Minibinder variants against a DUF4440 domain-containing protein

The target is a DUF4440 domain-containing protein from Bacteroidota.

Target sequence: MDNKLTENSILEQENKLHSAIKNGNITALDQLLHDDLLFILPSGETITKEMDLNTYRNGALKVDELLPDIEKLNIIDDMAVITLSIKLSGKFNDVPFEASYRYIRVWKKFGDGIKVIGGSGIAIR

Starting binder: MSYEEQFQAITGKMAELYKQTEDAIKAEDYERALELWRKLYSQAELLKALGVSAGKAGFNPRILDIIFDFANQLRTRIKDLRNIARGGSPGEDN

Predicted starting complex, target first:
């Protein structure tokens, strides 16, 4: 019964997620993302886990910096809801690229880890 | 040719045009820079159109979001180049 989520456990998971994205670490992403997750992109399109993993496999996006800013975090039993913004910079096929996004993400504790089960993002200036 | 191959071809040309545009700006050849940027923008429009077709075919929508955001960022610079190209020259004929 003492196996509950804390603010620090979610912040650690967010850090792992951001590092996995920055490094294109497919194995880490696979462990952080639930098999049945759904995510709504800034375009309004829904992606699945496999589509999300495929984003990082070809190396076209190179992330140089990823700077998160945590907004709100609510722990709800074995789940957490977090909002944050991310500034990232890097290159897309060697052309400089910068982006800013605001996310809502839902994490859930399972027997084998804490995983993203859903969320949405929008582009910001 | 697959969607991936078509994307790579367009983005490869865009990367080449981007470097040429930056070189022209450094050389203060702003008319050349504007010409190159117009070509770059045309490639960005082709990329967006390809992205629409790829989306209808179920291509990875996160890659498409990156492509659309990338193309839109390139678009915003053309106004700046037009202003620079006109900034020190005689005005248009009255």

All structures and binding outcomes here are computed predictions, not measurements.

F70S, in binder helix 3, scores far above the starting design. The phenylalanine lies against target F92, V95 and F97, whereas serine keeps the F97 contact and hydrogen-bonds to the backbone of target E98. Binder F7, M14 and D69 gain contacts too, suggesting that the smaller side chain lets the binder settle closer. This variant becomes the template, the best design so far, on which further replacements are made.

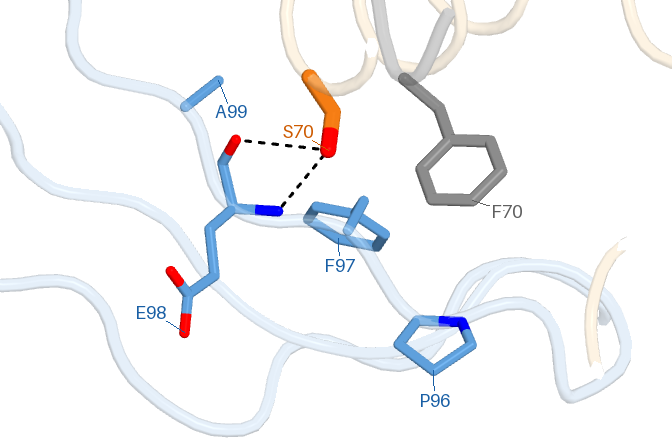
F70S, with the old binder laid onto the new pose, shows the old side chain in gray, the new in orange and target P96, F97, E98 and A99 in blue. In every panel, a dashed line is a polar contact in that particular model; a bond that most other predictions lack is treated as absent in the text.

F7V, in helix 1, scores about level with the template and is not kept. The ring rests on target F92 and N93, while valine only grazes N93. Binder Q8 loses its hydrogen bond to N93, but binder T11 now meets F92, which may help compensate.

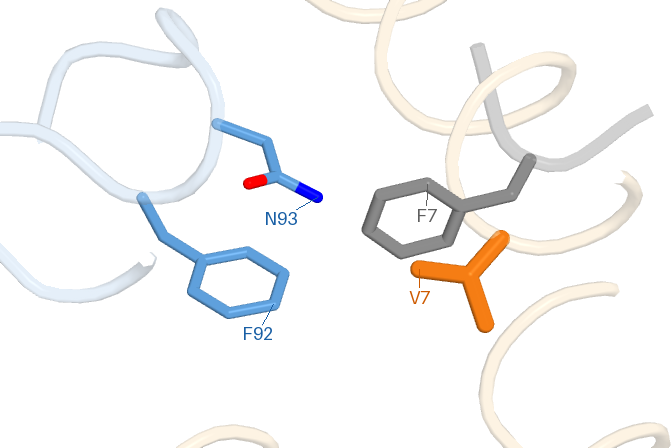
F7V beside target F92 and N93.

F7T also leaves predicted binding about the same, so F7 stays. Threonine hardly reaches target N93, and binder Q8 and T11 both lose their hydrogen bonds to it. New contacts from binder T11 and F59 to target F92 may offset those losses.

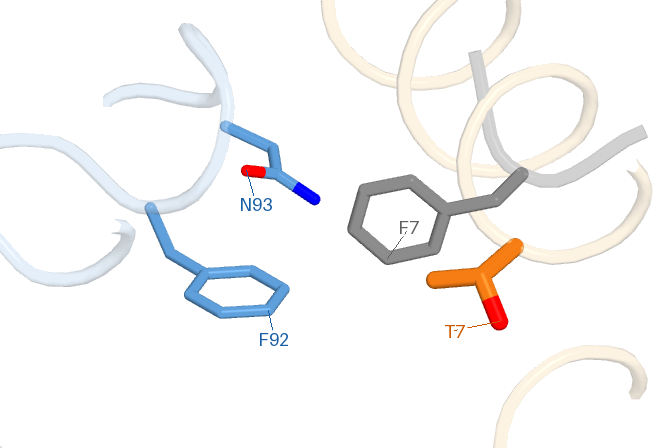
F7T with target F92 and N93.

N60E+R62K+G91D scores on a par with the template, which is unchanged. In a binder loop, E60 lies against target N54 and T55 without the asparagine's hydrogen bonds to T55 and the M51 backbone. In helix 3, lysine preserves the positive charge and the salt bridge to target D52, adding a hydrogen bond to Y56. Binder position 91 has no lasting contact in either form.

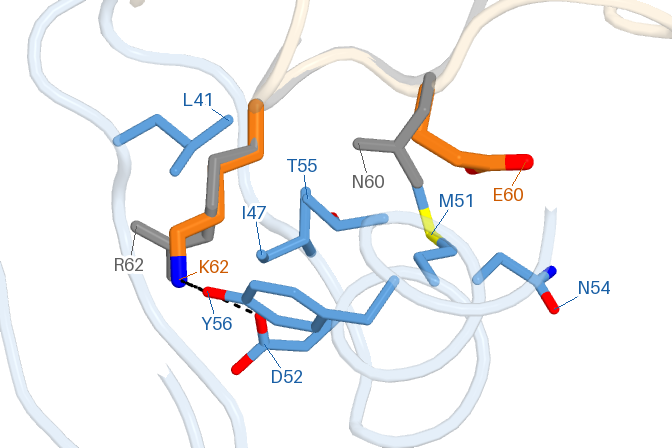
R62K and N60E among target L41, M51, D52, N54, T55 and Y56.

T11H is predicted to bind far worse and is dropped. This helix 1 threonine hydrogen-bonds to target N93, whereas histidine touches F92, N93 and V95 without that bond. Binder F7 and Q8 also lose contacts with N93, and M14 with V95, so the larger side chain plausibly disturbs the fit along the helix.

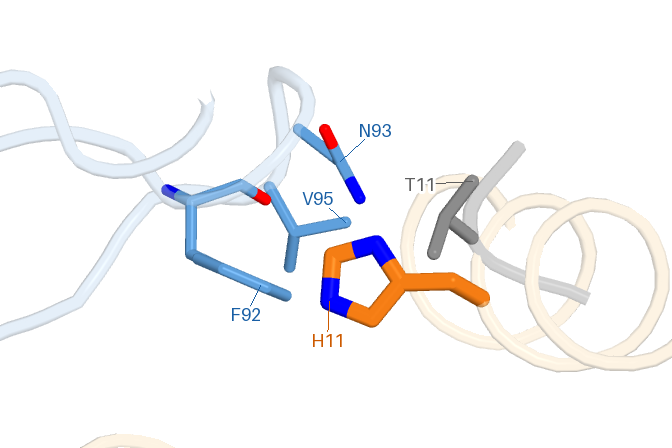
T11H next to target F92, N93 and V95.

Q8H+D65I+T76Q scores far below the template. Binder H8 retains the hydrogen bond to target N93, and position 76 only brushes target R125 either way. The clearest change is in helix 3, where I65 sits against target L41, P42, S43 and Y101 but loses the aspartate's hydrogen bonds to the S43 side chain and backbone. That may be costly in this template, though D65I is not tested alone.

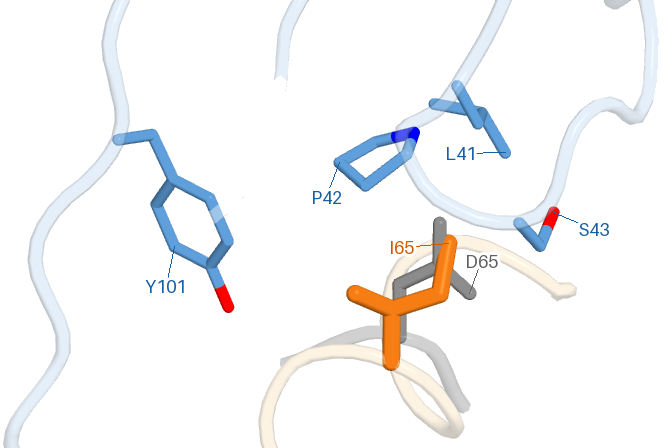
D65I with target L41, P42, S43 and Y101.

F7A+I63R+I66A is predicted to bind far worse. The variant cannot be placed reliably on the target, so its contacts are unknown. In the template, binder F7 meets target F92 and N93, while in helix 3, I63 meets target T55, L61 and F92, and I66 meets L61 and F97. Removing hydrophobic bulk while bringing a charge to this largely nonpolar patch is a likely cause, but no single replacement can be blamed.

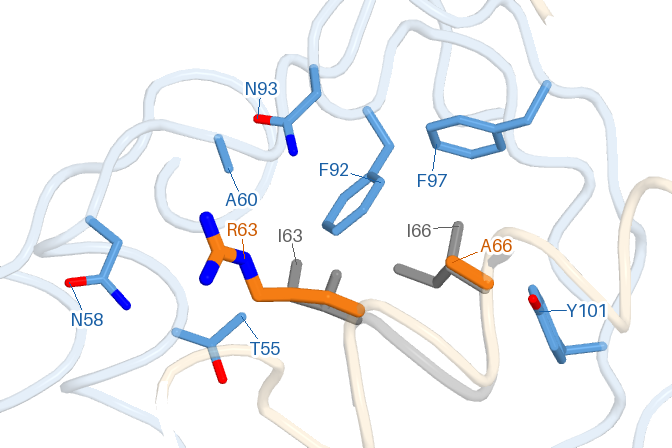
I63R and I66A with target residues including T55, F92, F97 and Y101.

D69T, in helix 3, scores above the template and is carried forward. Aspartate hydrogen-bonds to target Y101 and touches A123; threonine gives up the bond but fits against A99, Y101 and A123. An uncharged side chain with a methyl group probably suits these alanines and the ring better. Binder D65 also changes partners, leaving target S43 to touch P42 and hydrogen-bond to Y101.

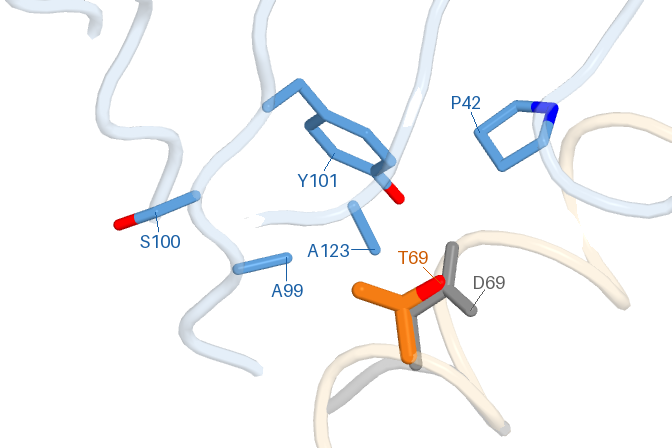
D69T among target P42, A99, S100, Y101 and A123.

M14I+P61A+Q73F scores below the new template. In helix 1, I14 keeps the contact with target V95. In helix 3, alanine largely loses the proline's fit against target E45, I47 and M51, and F73 rests on target E98 in place of the glutamine's hydrogen bonds to the S100 and I124 backbones. Binder F7, T11 and N60 lose contacts as well, so the cost could arise in several places.

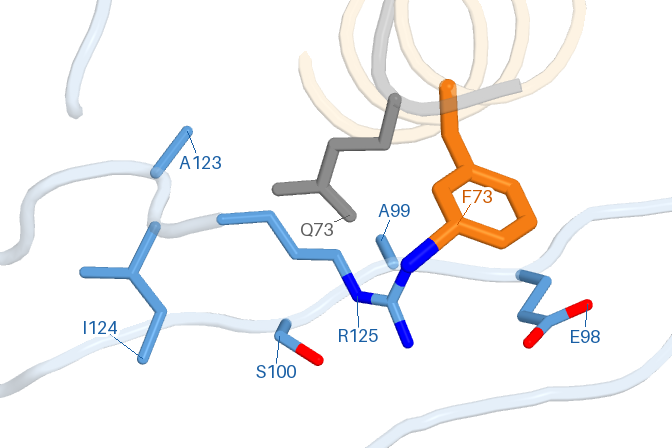
Q73F near target E98, A99, S100 and I124.

With F7V+Q73L+L74M, predicted binding is essentially unchanged, and the template stands. Binder V7 again only skims target N93, and position 74 makes no consistent contact. L73 leans on target R125 and gives up the backbone hydrogen bonds to S100 and I124, which suggests that they are dispensable.

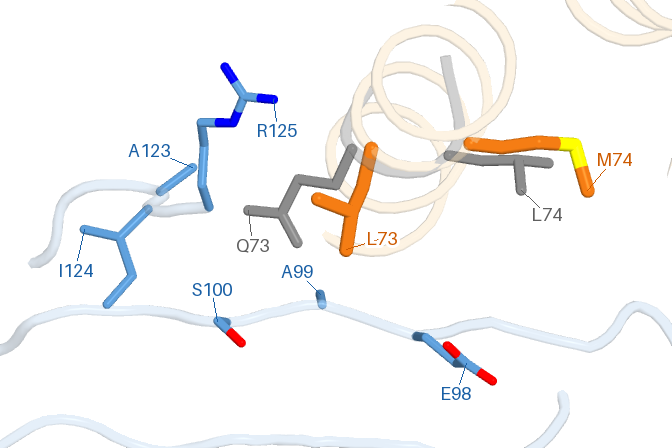
Q73L and L74M with target S100, I124 and R125.

R62M+D65Q+I66F, all in helix 3, is predicted to bind worse. Methionine stays near target L41 and D52 but cannot form the arginine's salt bridge. Q65 touches target P42 and Y101 without the hydrogen bond, and F66 keeps target L61 and L88 while exchanging F97 for Y101. The lost charge pair or the altered hydrophobic fit could be responsible, but their effects are not separated.

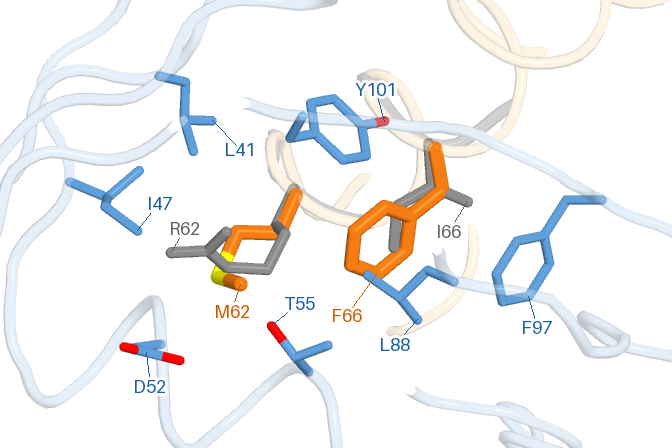
R62M and I66F among target L41, D52, L88, F97 and Y101.

R62K alone scores about the same as the template and is not adopted. Like arginine, lysine lies along target L41 and T55 and pairs with D52, and it adds a hydrogen bond to Y56. Either positive side chain appears to serve.

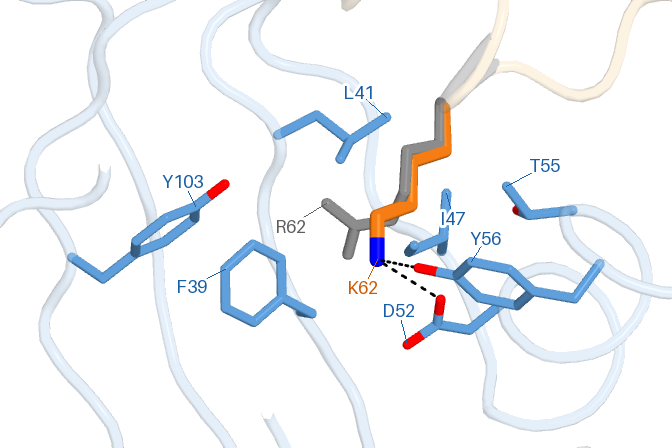
R62K with target L41, D52, T55 and Y56.

T11M+S70N+R77E scores far below the template. Methionine cannot make the threonine's hydrogen bond to target N93. N70 keeps the serine's contacts and adds a bond to the target P96 backbone, while E77 loses a marginal contact with target E98. Binder I66 and I67 also part from target L88 and F92, respectively. Crowding at binder positions 11 and 70 would fit the earlier variants, although no replacement is isolated here.

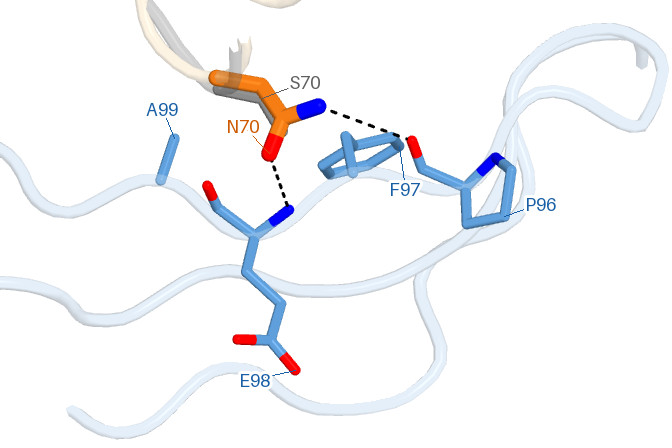
S70N beside target P96, F97, E98 and A99.

K19Y+G51F+F59D is predicted to bind better and becomes the template. None of the replaced residues has a stable target contact beforehand. Now Y19 in helix 1 rests on target P96, F51 in helix 2 reaches target F92, and D59 in a loop just brushes target M51 and N54. The added aromatic coverage may outweigh the loss of binder N60's hydrogen bond to target T55, but the gain belongs to the set as a whole.

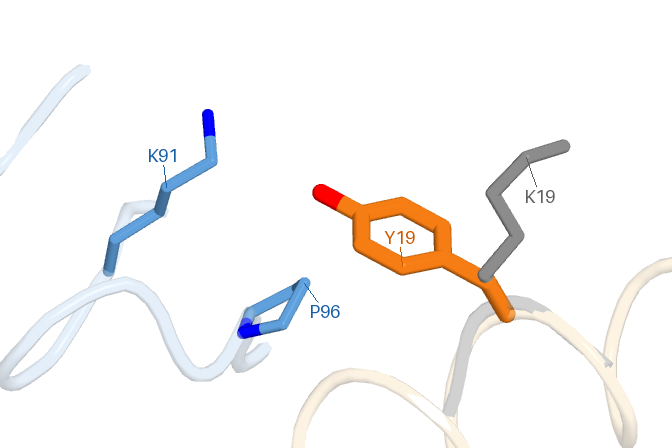
K19Y with target K91 and P96.

D65N makes little difference to predicted binding, and D65 stays. Both side chains touch target P42 and hydrogen-bond to Y101, so the negative charge seems unnecessary.

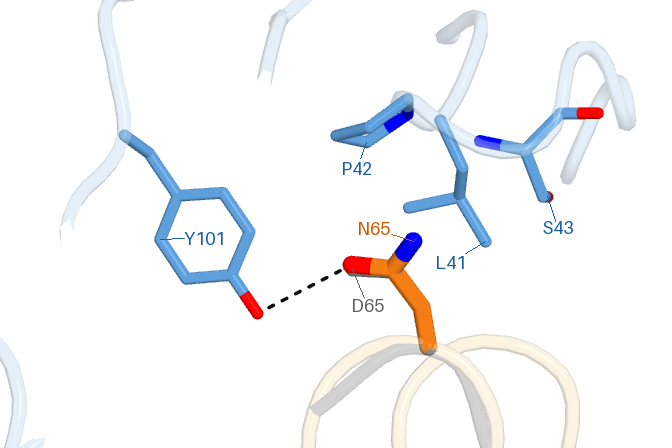
D65N near target L41, P42, S43 and Y101.

F7V+Q73G+G91D scores about level with the template and is set aside. Glycine removes the glutamine's contacts with target A99, S100 and I124, valine withdraws from target F92, and binder position 91 still has no regular partner. Gains by binder T11 and D59 may compensate, but F7 and Q73 again look replaceable.

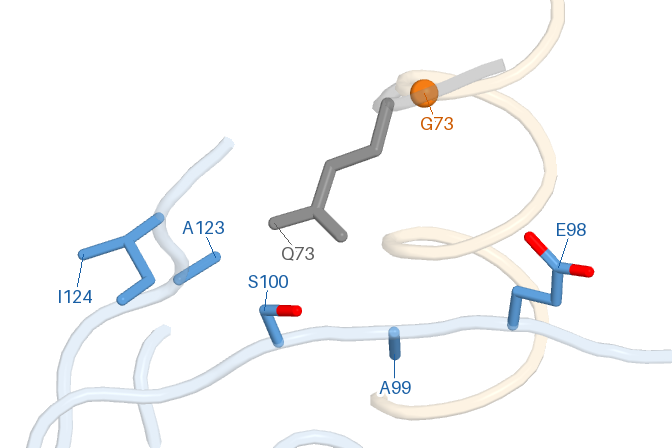
Q73G with target A99, S100 and I124.

D80N, in helix 3, scores much like the template and is not retained. Neither side chain engages the target steadily, which is consistent with the lack of effect.

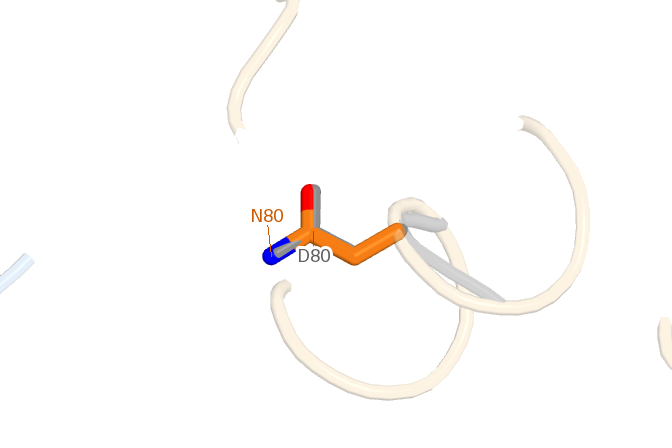
D80N, with no target residue close enough to be drawn.

D65M leaves predicted binding about where it is, and the template holds. Methionine trades the hydrogen bond to target Y101 for contact across L41, P42, S43 and Y101, while binder T69 takes up a bond to Y101. A nonpolar residue is therefore tolerated here. The earlier variant containing D65I may have suffered from its branched side chain, its other replacements or its different template, in which binder D65 bonds to target S43.

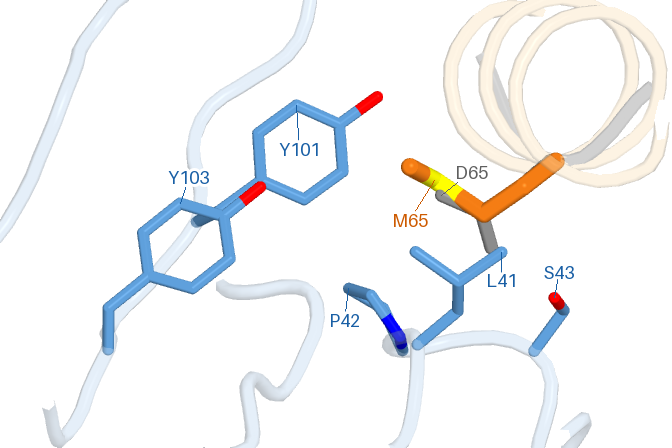
D65M among target L41, P42, S43, Y101 and Y103.

The best design overall carries K19Y+G51F+F59D+D69T+F70S. It scores far above the start, and its interface is predicted with confidence.

Final binder: MSYEEQFQAITGKMAELYYQTEDAIKAEDYERALELWRKLYSQAELLKALFVSAGKAGDNPRILDIIFTSANQLRTRIKDLRNIARGGSPGEDN

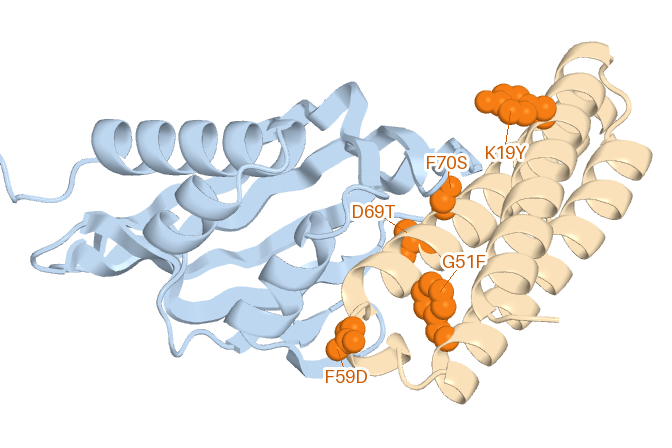
The final complex, with the target in pale blue, the binder in pale orange and side chains that differ from the start as orange spheres.

The predictions favor a binder whose helix 3 lays hydrophobic side chains, here I63, I66 and I67, across target L61, L88, F92 and F97. Beside them, the clearest preferences are a small serine at binder position 70, bonded to the target E98 backbone, and threonine over aspartate at 69, against target A99 and Y101. Arginine or lysine at binder position 62 pairs with target D52. In helix 1, the favored residue at 11 is a compact threonine that hydrogen-bonds to target N93. Aromatic residues at binder positions 19 and 51 extend the interface over target P96 and F92, though they are supported only together with F59D.

Binder positions 7, 65 and 73 contact the target but accept several alternatives, and the replacements at 80 and 91 appear to matter little. The predictions argue against histidine at 11 and phenylalanine at 70, and probably against bulk in general at both. Less certainly, because the evidence comes from combined replacements, they disfavor a charge at 63, a much smaller or larger side chain at 66, and losing the positive charge at 62.